Interviewer: The target is a nucleotidyltransferase domain-containing protein from Bacillota, with this sequence: MYLDMCKLITKRIKNRNIHIADIKEDYIDNIISSADLCDQINRIILFGSAAEDRCTEQSDIDIAVFGSQTKSRMYASKGYKAFIQAVVSYGGAQDYDILYFDDRKTYSGGIMSDIQKGEVLYSRG

The starting minibinder is: GALLNLLRAFLNRHGYREALKRLRRAARRARRLSPRERAMLRIAKLIIRSGRRQGLDEDEVVEIFADFYDIDEAERFFERILA

Co-folded model of the target and the binder:
Amino acid sequence: MYLDMCKLITKRIKNRNIHIADIKEDYIDNIISSADLCDQINRIILFGSAAEDRCTEQSDIDIAVFGSQTKSRMYASKGYKAFIQAVVSYGGAQDYDILYFDDRKTYSGGIMSDIQKGEVLYSRG
Amino acid sequence: GALLNLLRAFLNRHGYREALKRLRRAARRARRLSPRERAMLRIAKLIIRSGRRQGLDEDEVVEIFADFYDIDEAERFFERILA
Repeated sequence: MYLDMCKLITKRIKNRNIHIADIKEDYIDNIISSADLCDQINRIILFGSAAEDRCTEQSDIDIAVFGSQTKSRMYASKGYKAFIQAVVSYGGAQDYDILYFDDRKTYSGGIMSDIQKGEVLYSRG
Repeated sequence: GALLNLLRAFLNRHGYREALKRLRRAARRARRLSPRERAMLRIAKLIIRSGRRQGLDEDEVVEIFADFYDIDEAERFFERILA
């Protein structure tokens, strides 16, 4: 379809509204529901095209995961692996970019600027 | 062991960009892959792409991927699709 650009929709998450690409909503719902598989995930932020009005069917879904462990320990944990498997196994051929950040550290510049513009999908507590 | 290093040897030989390109080509042939093989391919693409963007070395990437799947199964699969 020549006019295959996405539209942003408003999605209510608990007590806040976020804006996400309509064509990615089901995948984003799965990310949110899968977050509880890992007790060490504190926040998940959607950024990139799926949080903007430039998303297409071929666009990746970019998320930043902030958690309570160092990167090495998080990647080795059963909970985080279960989260990753649940996310990437859902639906068809949707590609993801999932970045992990230790929530106890402070980050600035670079990709963090894009993440700061993003939408909070999940927040513990 | 020697089989444990297959993915690492591939990444060392080709680098992240070429590895992703080859994995994307393999994904377009997904109709002939089982559901388990397609999931394995998607996780491989995820781990390699995320590792590149977050500065993981090849050993870290291989260890992450190996923990999702049996090492021998993963090496046999990659040998077949990246040949």

All binding effects here are estimated from computed structures, and neither the effects nor the structures have been checked by experiment.

The first candidate changes the binder's phenylalanine 68 to methionine and aspartate 72 to glutamate. What happens?

Designer: It ranks about the same, so neither mutation is kept. In helix 4, Phe68 rests against the target's Lys81, Ile84 and Gln85, and methionine keeps the first two. Position 72, in helix 5, has no lasting target contact with either side chain.

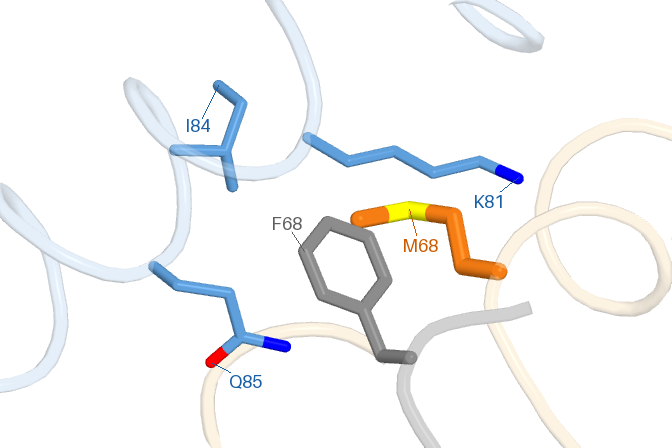
Phenylalanine 68 to methionine, with the old side chain gray, the new one orange, and target Lys81, Ile84 and Gln85 blue. Throughout, dashed lines are the polar contacts of just the one model drawn; the description keeps to bonds found in a majority of the models.

Interviewer: What if phenylalanine 68 to methionine comes with glutamate 60 to alanine?

Designer: Predicted affinity is essentially unchanged, and the starting sequence remains the working design. Met68 again gives up the target's Gln85. The binder's Glu60, also in helix 4, only grazes target Ser72, so alanine has little contact to lose.

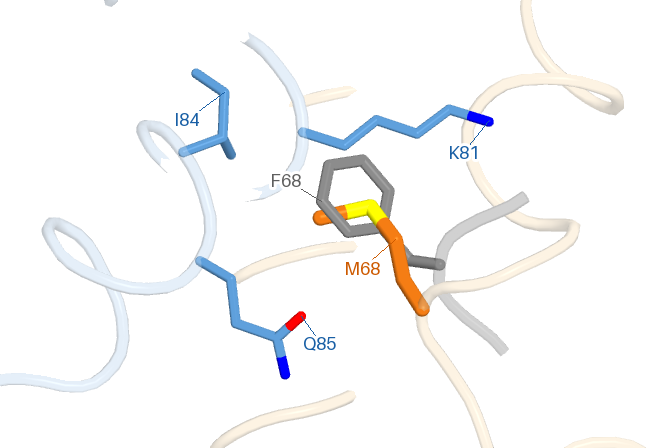
Phenylalanine 68 to methionine, beside target Lys81, Ile84 and Gln85.

Interviewer: And glutamate 60 to arginine, alone?

Designer: That ranks worse and is dropped. The binder has no reliable placement, so contacts cannot explain why. Since alanine is tolerated, the trouble probably comes from adding a long, positive side chain more than from removing the acid.

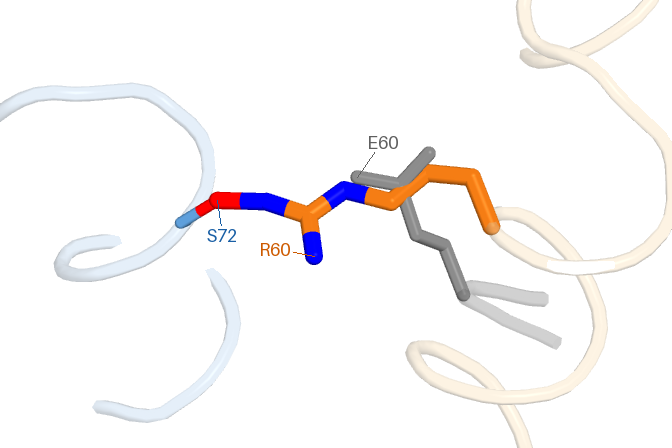
Glutamate 60 to arginine, near target Ser72.

Interviewer: How about glutamate 18 to glycine with aspartate 67 to leucine?

Designer: The modelled interface improves, and both enter the working design. Asp67 in helix 4 forms a salt bridge with the target's Lys81. Leucine instead lies against target Tyr75 and Ala76, while its backbone hydrogen-bonds to Lys81. Covering that nonpolar patch may outweigh the contacts lost by the binder's Leu46, Ser50 and Arg53. Position 18 in helix 2 makes no stable target contact either way, but this pair cannot separate the two effects.

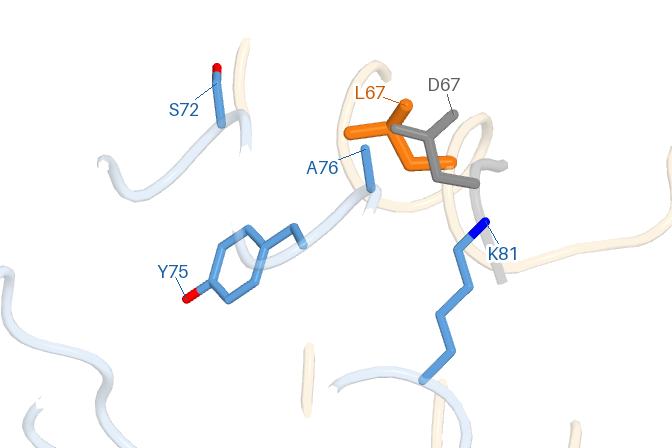
Aspartate 67 to leucine, with the old binder overlaid on the new pose, near target Ser72, Tyr75, Ala76 and Lys81.

Interviewer: What does isoleucine 64 to threonine do?

Designer: The ranking hardly moves, so isoleucine stays. Both branched side chains reach from helix 4 to the target's Tyr75. Elsewhere, binder Ile43 gains contact with target Ile84, and binder Gln54 a hydrogen bond to target Lys71, without evident benefit.

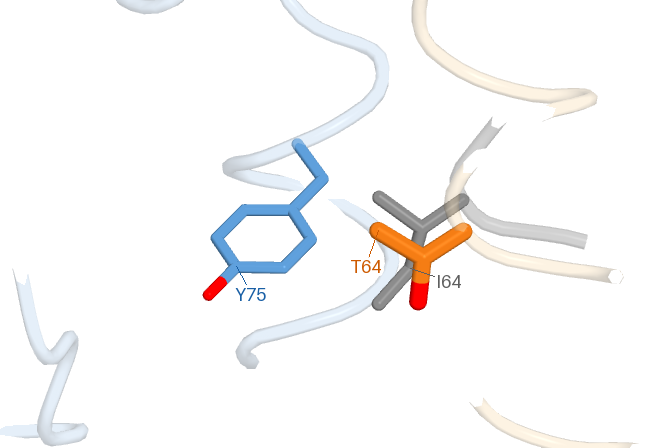
Isoleucine 64 to threonine, beside target Tyr75.

Interviewer: And arginine 49 to leucine?

Designer: Predicted affinity falls sharply, and arginine is retained. From helix 3, Arg49 forms a salt bridge with the target's Asp60, hydrogen-bonds to its Tyr96 backbone and lies along its Asp97. Leucine offers this acidic patch neither a charge nor a side-chain hydrogen bond, which may be why the candidate cannot be placed with confidence.

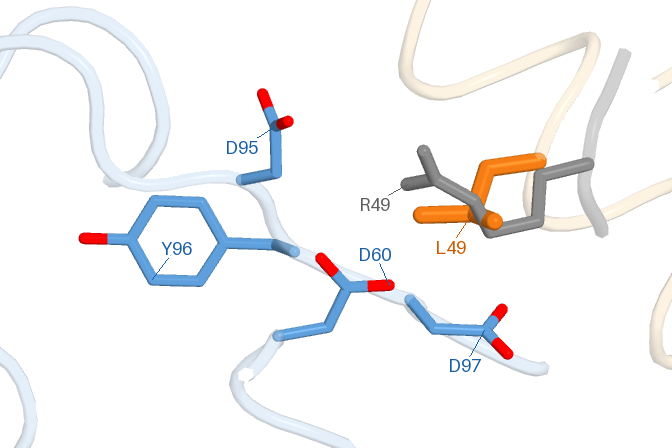
Arginine 49 to leucine, among target Asp60, Asp95, Tyr96 and Asp97.

Interviewer: What about lysine 21 to arginine?

Designer: It ranks level with the working design and is not adopted. The swap preserves the positive charge at a helix 2 position where neither residue consistently meets the target.

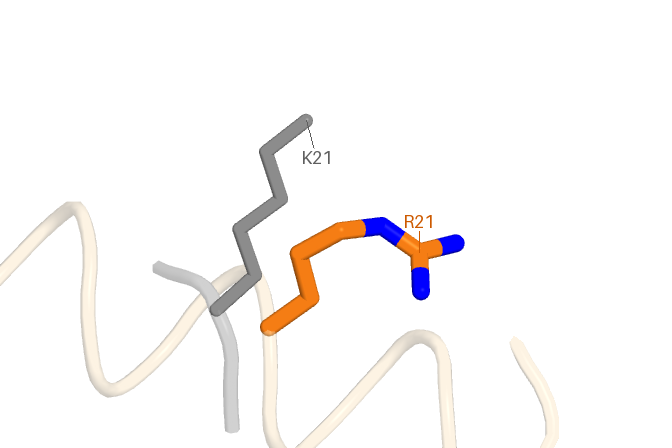
Lysine 21 to arginine, with no target residue close enough to draw.

Interviewer: How does phenylalanine 68 to methionine fare by itself?

Designer: This candidate is predicted to bind more tightly and becomes the working design. With Gly18 and Leu67 present, Phe68 contacts the target's Tyr75, Tyr80, Lys81 and Ile84. Methionine keeps Tyr75 and Ile84, and the binder's Ile43 now reaches Ile84 too. A flexible chain may fit better than a rigid ring beside Leu67. That would account for the earlier neutral results, although those candidates each carry a second mutation.

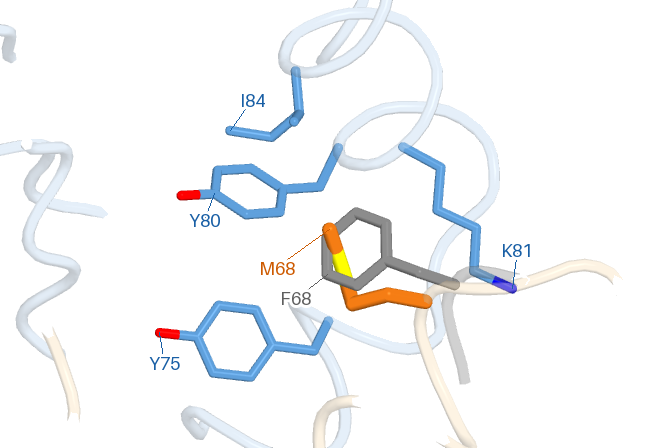
Phenylalanine 68 to methionine, among target Tyr75, Tyr80, Lys81 and Ile84.

Interviewer: What comes of isoleucine 43 to valine plus leucine 67 to isoleucine?

Designer: The modelled interface deteriorates, so both are discarded. Ile43 in helix 3 sits against the target's Ile84 and Val88, which the shorter valine only brushes. Ile67 keeps most of leucine's contacts but loses target Ser72. Either loss of packing could be responsible.

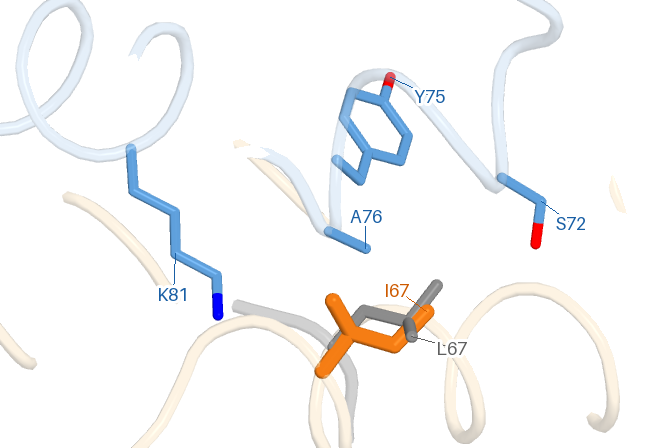
Leucine 67 to isoleucine, near target Ser72, Tyr75, Ala76 and Lys81.

Interviewer: And serine 50 to alanine?

Designer: Predicted affinity rises substantially, and Ala50 is carried forward. In helix 3, Ser50 only skims the target's Tyr75, Asp97, Ile98 and Leu99, having already lost its original hydrogen bond to the Ile98 backbone. Alanine lightly touches Ile98 and Leu99, while binder Arg49 gains a salt bridge with target Asp95. These contacts hardly explain so large a gain. One possibility is that alanine avoids the cost of burying a hydroxyl without a partner.

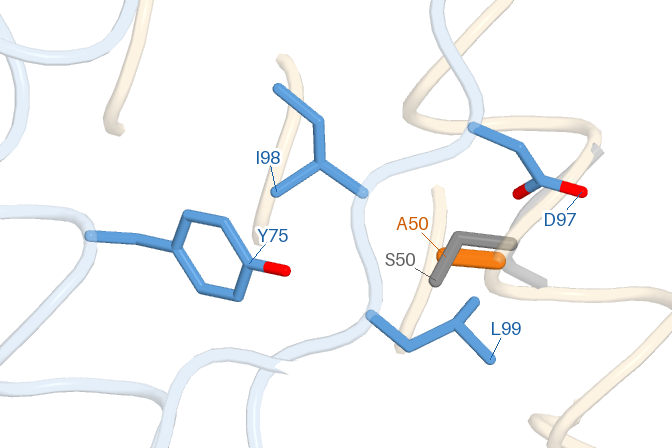
Serine 50 to alanine, near target Tyr75, Asp97, Ile98 and Leu99.

Interviewer: What happens with isoleucine 43 to arginine and leucine 46 to glutamate?

Designer: The pair ranks far worse and is rejected. The binder's Ile43 covers target Ile84 and Val88, and its helix 3 neighbor Leu46 loosely meets those two, plus target Tyr96 and Ile98. The candidate has no dependable pose. Putting charges against this largely nonpolar surface is probably costly, though neither mutation can be blamed individually.

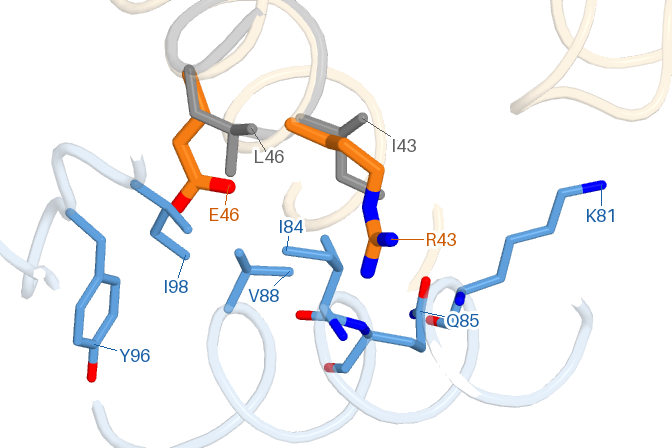
Isoleucine 43 to arginine and leucine 46 to glutamate, overlaid on the earlier pose, with target Lys81, Ile84, Gln85, Val88, Tyr96 and Ile98.

Interviewer: What about leucine 46 to isoleucine?

Designer: It is predicted to stabilize the complex, and it joins the working design. Where leucine makes glancing contact, isoleucine settles against the target's Tyr96 and Ile98, suggesting that branching nearer the backbone suits this space. Binder Arg42 gains a hydrogen bond to the target's Gln94 backbone, and Met68 reaches target Lys81. Meanwhile, Arg49 loses its bridge to target Asp95, and Leu67 its contact with target Ser72.

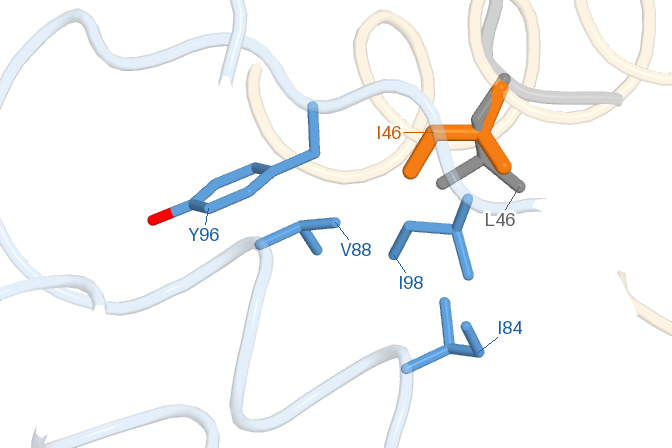
Leucine 46 to isoleucine, among target Ile84, Val88, Tyr96 and Ile98.

Interviewer: How does isoleucine 64 to threonine do in this setting?

Designer: Again there is no appreciable change in rank, and Ile64 remains. Threonine preserves the contact with target Tyr75 while a few other contacts shift, so this position appears to accept a smaller, more polar residue.

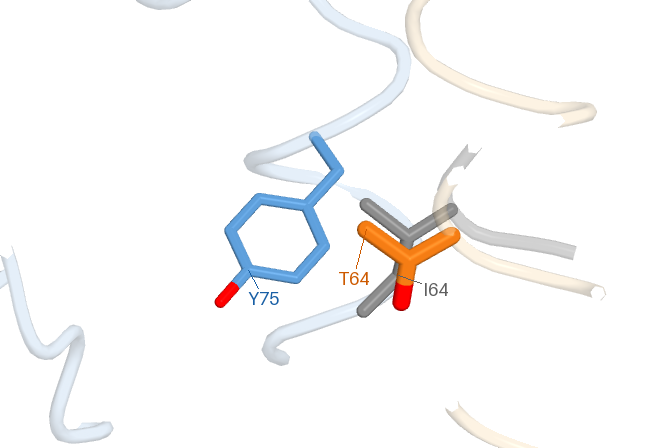
Isoleucine 64 to threonine, next to target Tyr75.

Interviewer: And isoleucine 46 to phenylalanine?

Designer: That candidate is predicted to bind much more weakly, so Ile46 stays. The ring keeps the target's Ile98 and reaches its Tyr75 and Ile84, but gives up Tyr96. Binder Ile43 loses target Ile84 and Val88, and Arg42 loses its bond to target Gln94. The extra bulk seems to disturb how helix 3 sits.

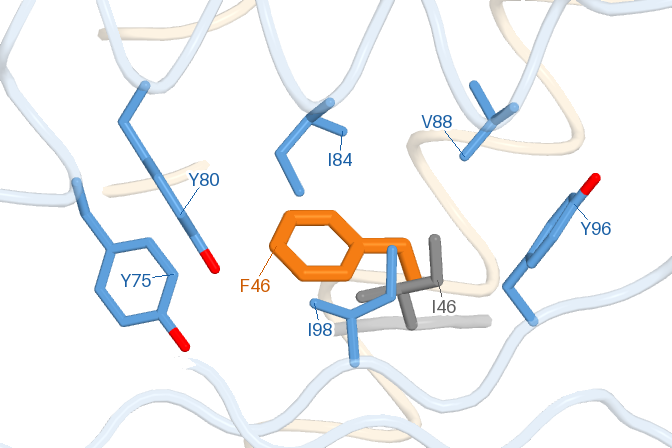
Isoleucine 46 to phenylalanine, among target Tyr75, Tyr80, Ile84, Val88, Tyr96 and Ile98.

Interviewer: What does leucine 67 to asparagine do?

Designer: Predicted affinity falls, and leucine is kept. Asparagine still meets the target's Ala76, but the packing against Tyr75 and the backbone hydrogen bond to Lys81 disappear. Binder Arg53 also loses a salt bridge with target Asp62. Asparagine is similar in size but polar, which points to a preference for a nonpolar side chain here.

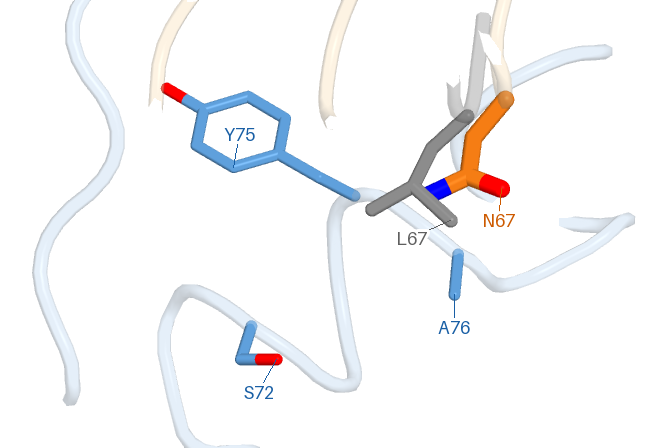
Leucine 67 to asparagine, beside target Ser72, Tyr75 and Ala76.

Interviewer: And arginine 42 to tryptophan?

Designer: It is predicted to destabilize the complex severely and is not kept. From helix 3, Arg42 hydrogen-bonds to the target backbone at Val88, Gly92 and Gln94. Tryptophan leans on target Val88 and Ala93 but makes none of those bonds. Binder Ile43 also loses target Val88, and Leu56 loses target Lys71. The rigid ring probably cannot replace arginine's spread of hydrogen-bond donors.

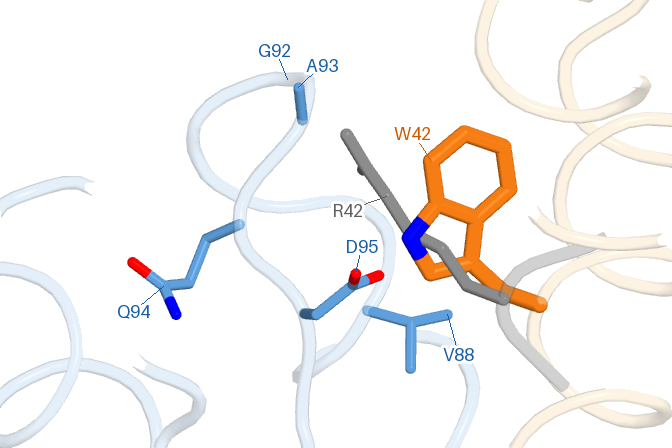
Arginine 42 to tryptophan, near target Val88, Gly92, Ala93, Gln94 and Asp95.

Interviewer: Which design is best overall?

Designer: The one combining glutamate 18 to glycine, leucine 46 to isoleucine, serine 50 to alanine, aspartate 67 to leucine and phenylalanine 68 to methionine. It ranks far better than the start, and its interface is predicted with confidence.

Its sequence is: GALLNLLRAFLNRHGYRGALKRLRRAARRARRLSPRERAMLRIAKIIIRAGRRQGLDEDEVVEIFALMYDIDEAERFFERILA

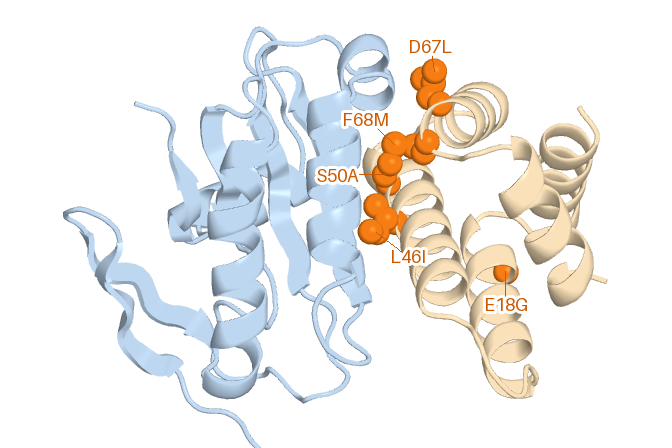
The whole final complex, with the target pale blue, the binder pale orange, and side chains that differ from the start as orange spheres.

Interviewer: What does this target want from a binder?

Designer: The predictions favor positive side chains on helix 3, alongside closely fitted nonpolar ones. Arginine is preferred at 42, for the target backbone from Val88 to Gln94, and at 49, for the target's Asp60 and Tyr96 backbone. Binder Lys45 and Arg53 pair with further target aspartates, Gln54 bonds to target Lys71 and the Tyr100 backbone, and Leu56 rests on that lysine, though no candidate varies these positions.

For packing, the predictions favor isoleucine at 43 against target Ile84 and Val88, isoleucine at 46 against the strand bearing Tyr96 and Ile98, and a small, nonpolar alanine at 50. On helix 4, they favor leucine at 67 over target Tyr75 and Ala76, with methionine beside it at 68 against target Lys81 and Ile84. Position 64 accepts isoleucine or threonine.

They argue against hydrophobic replacements for Arg42 or Arg49, an aromatic ring at 46, arginine at 60 and a polar residue at 67. Charges at 43 and 46 together are also disfavored, as is Val43 paired with Ile67.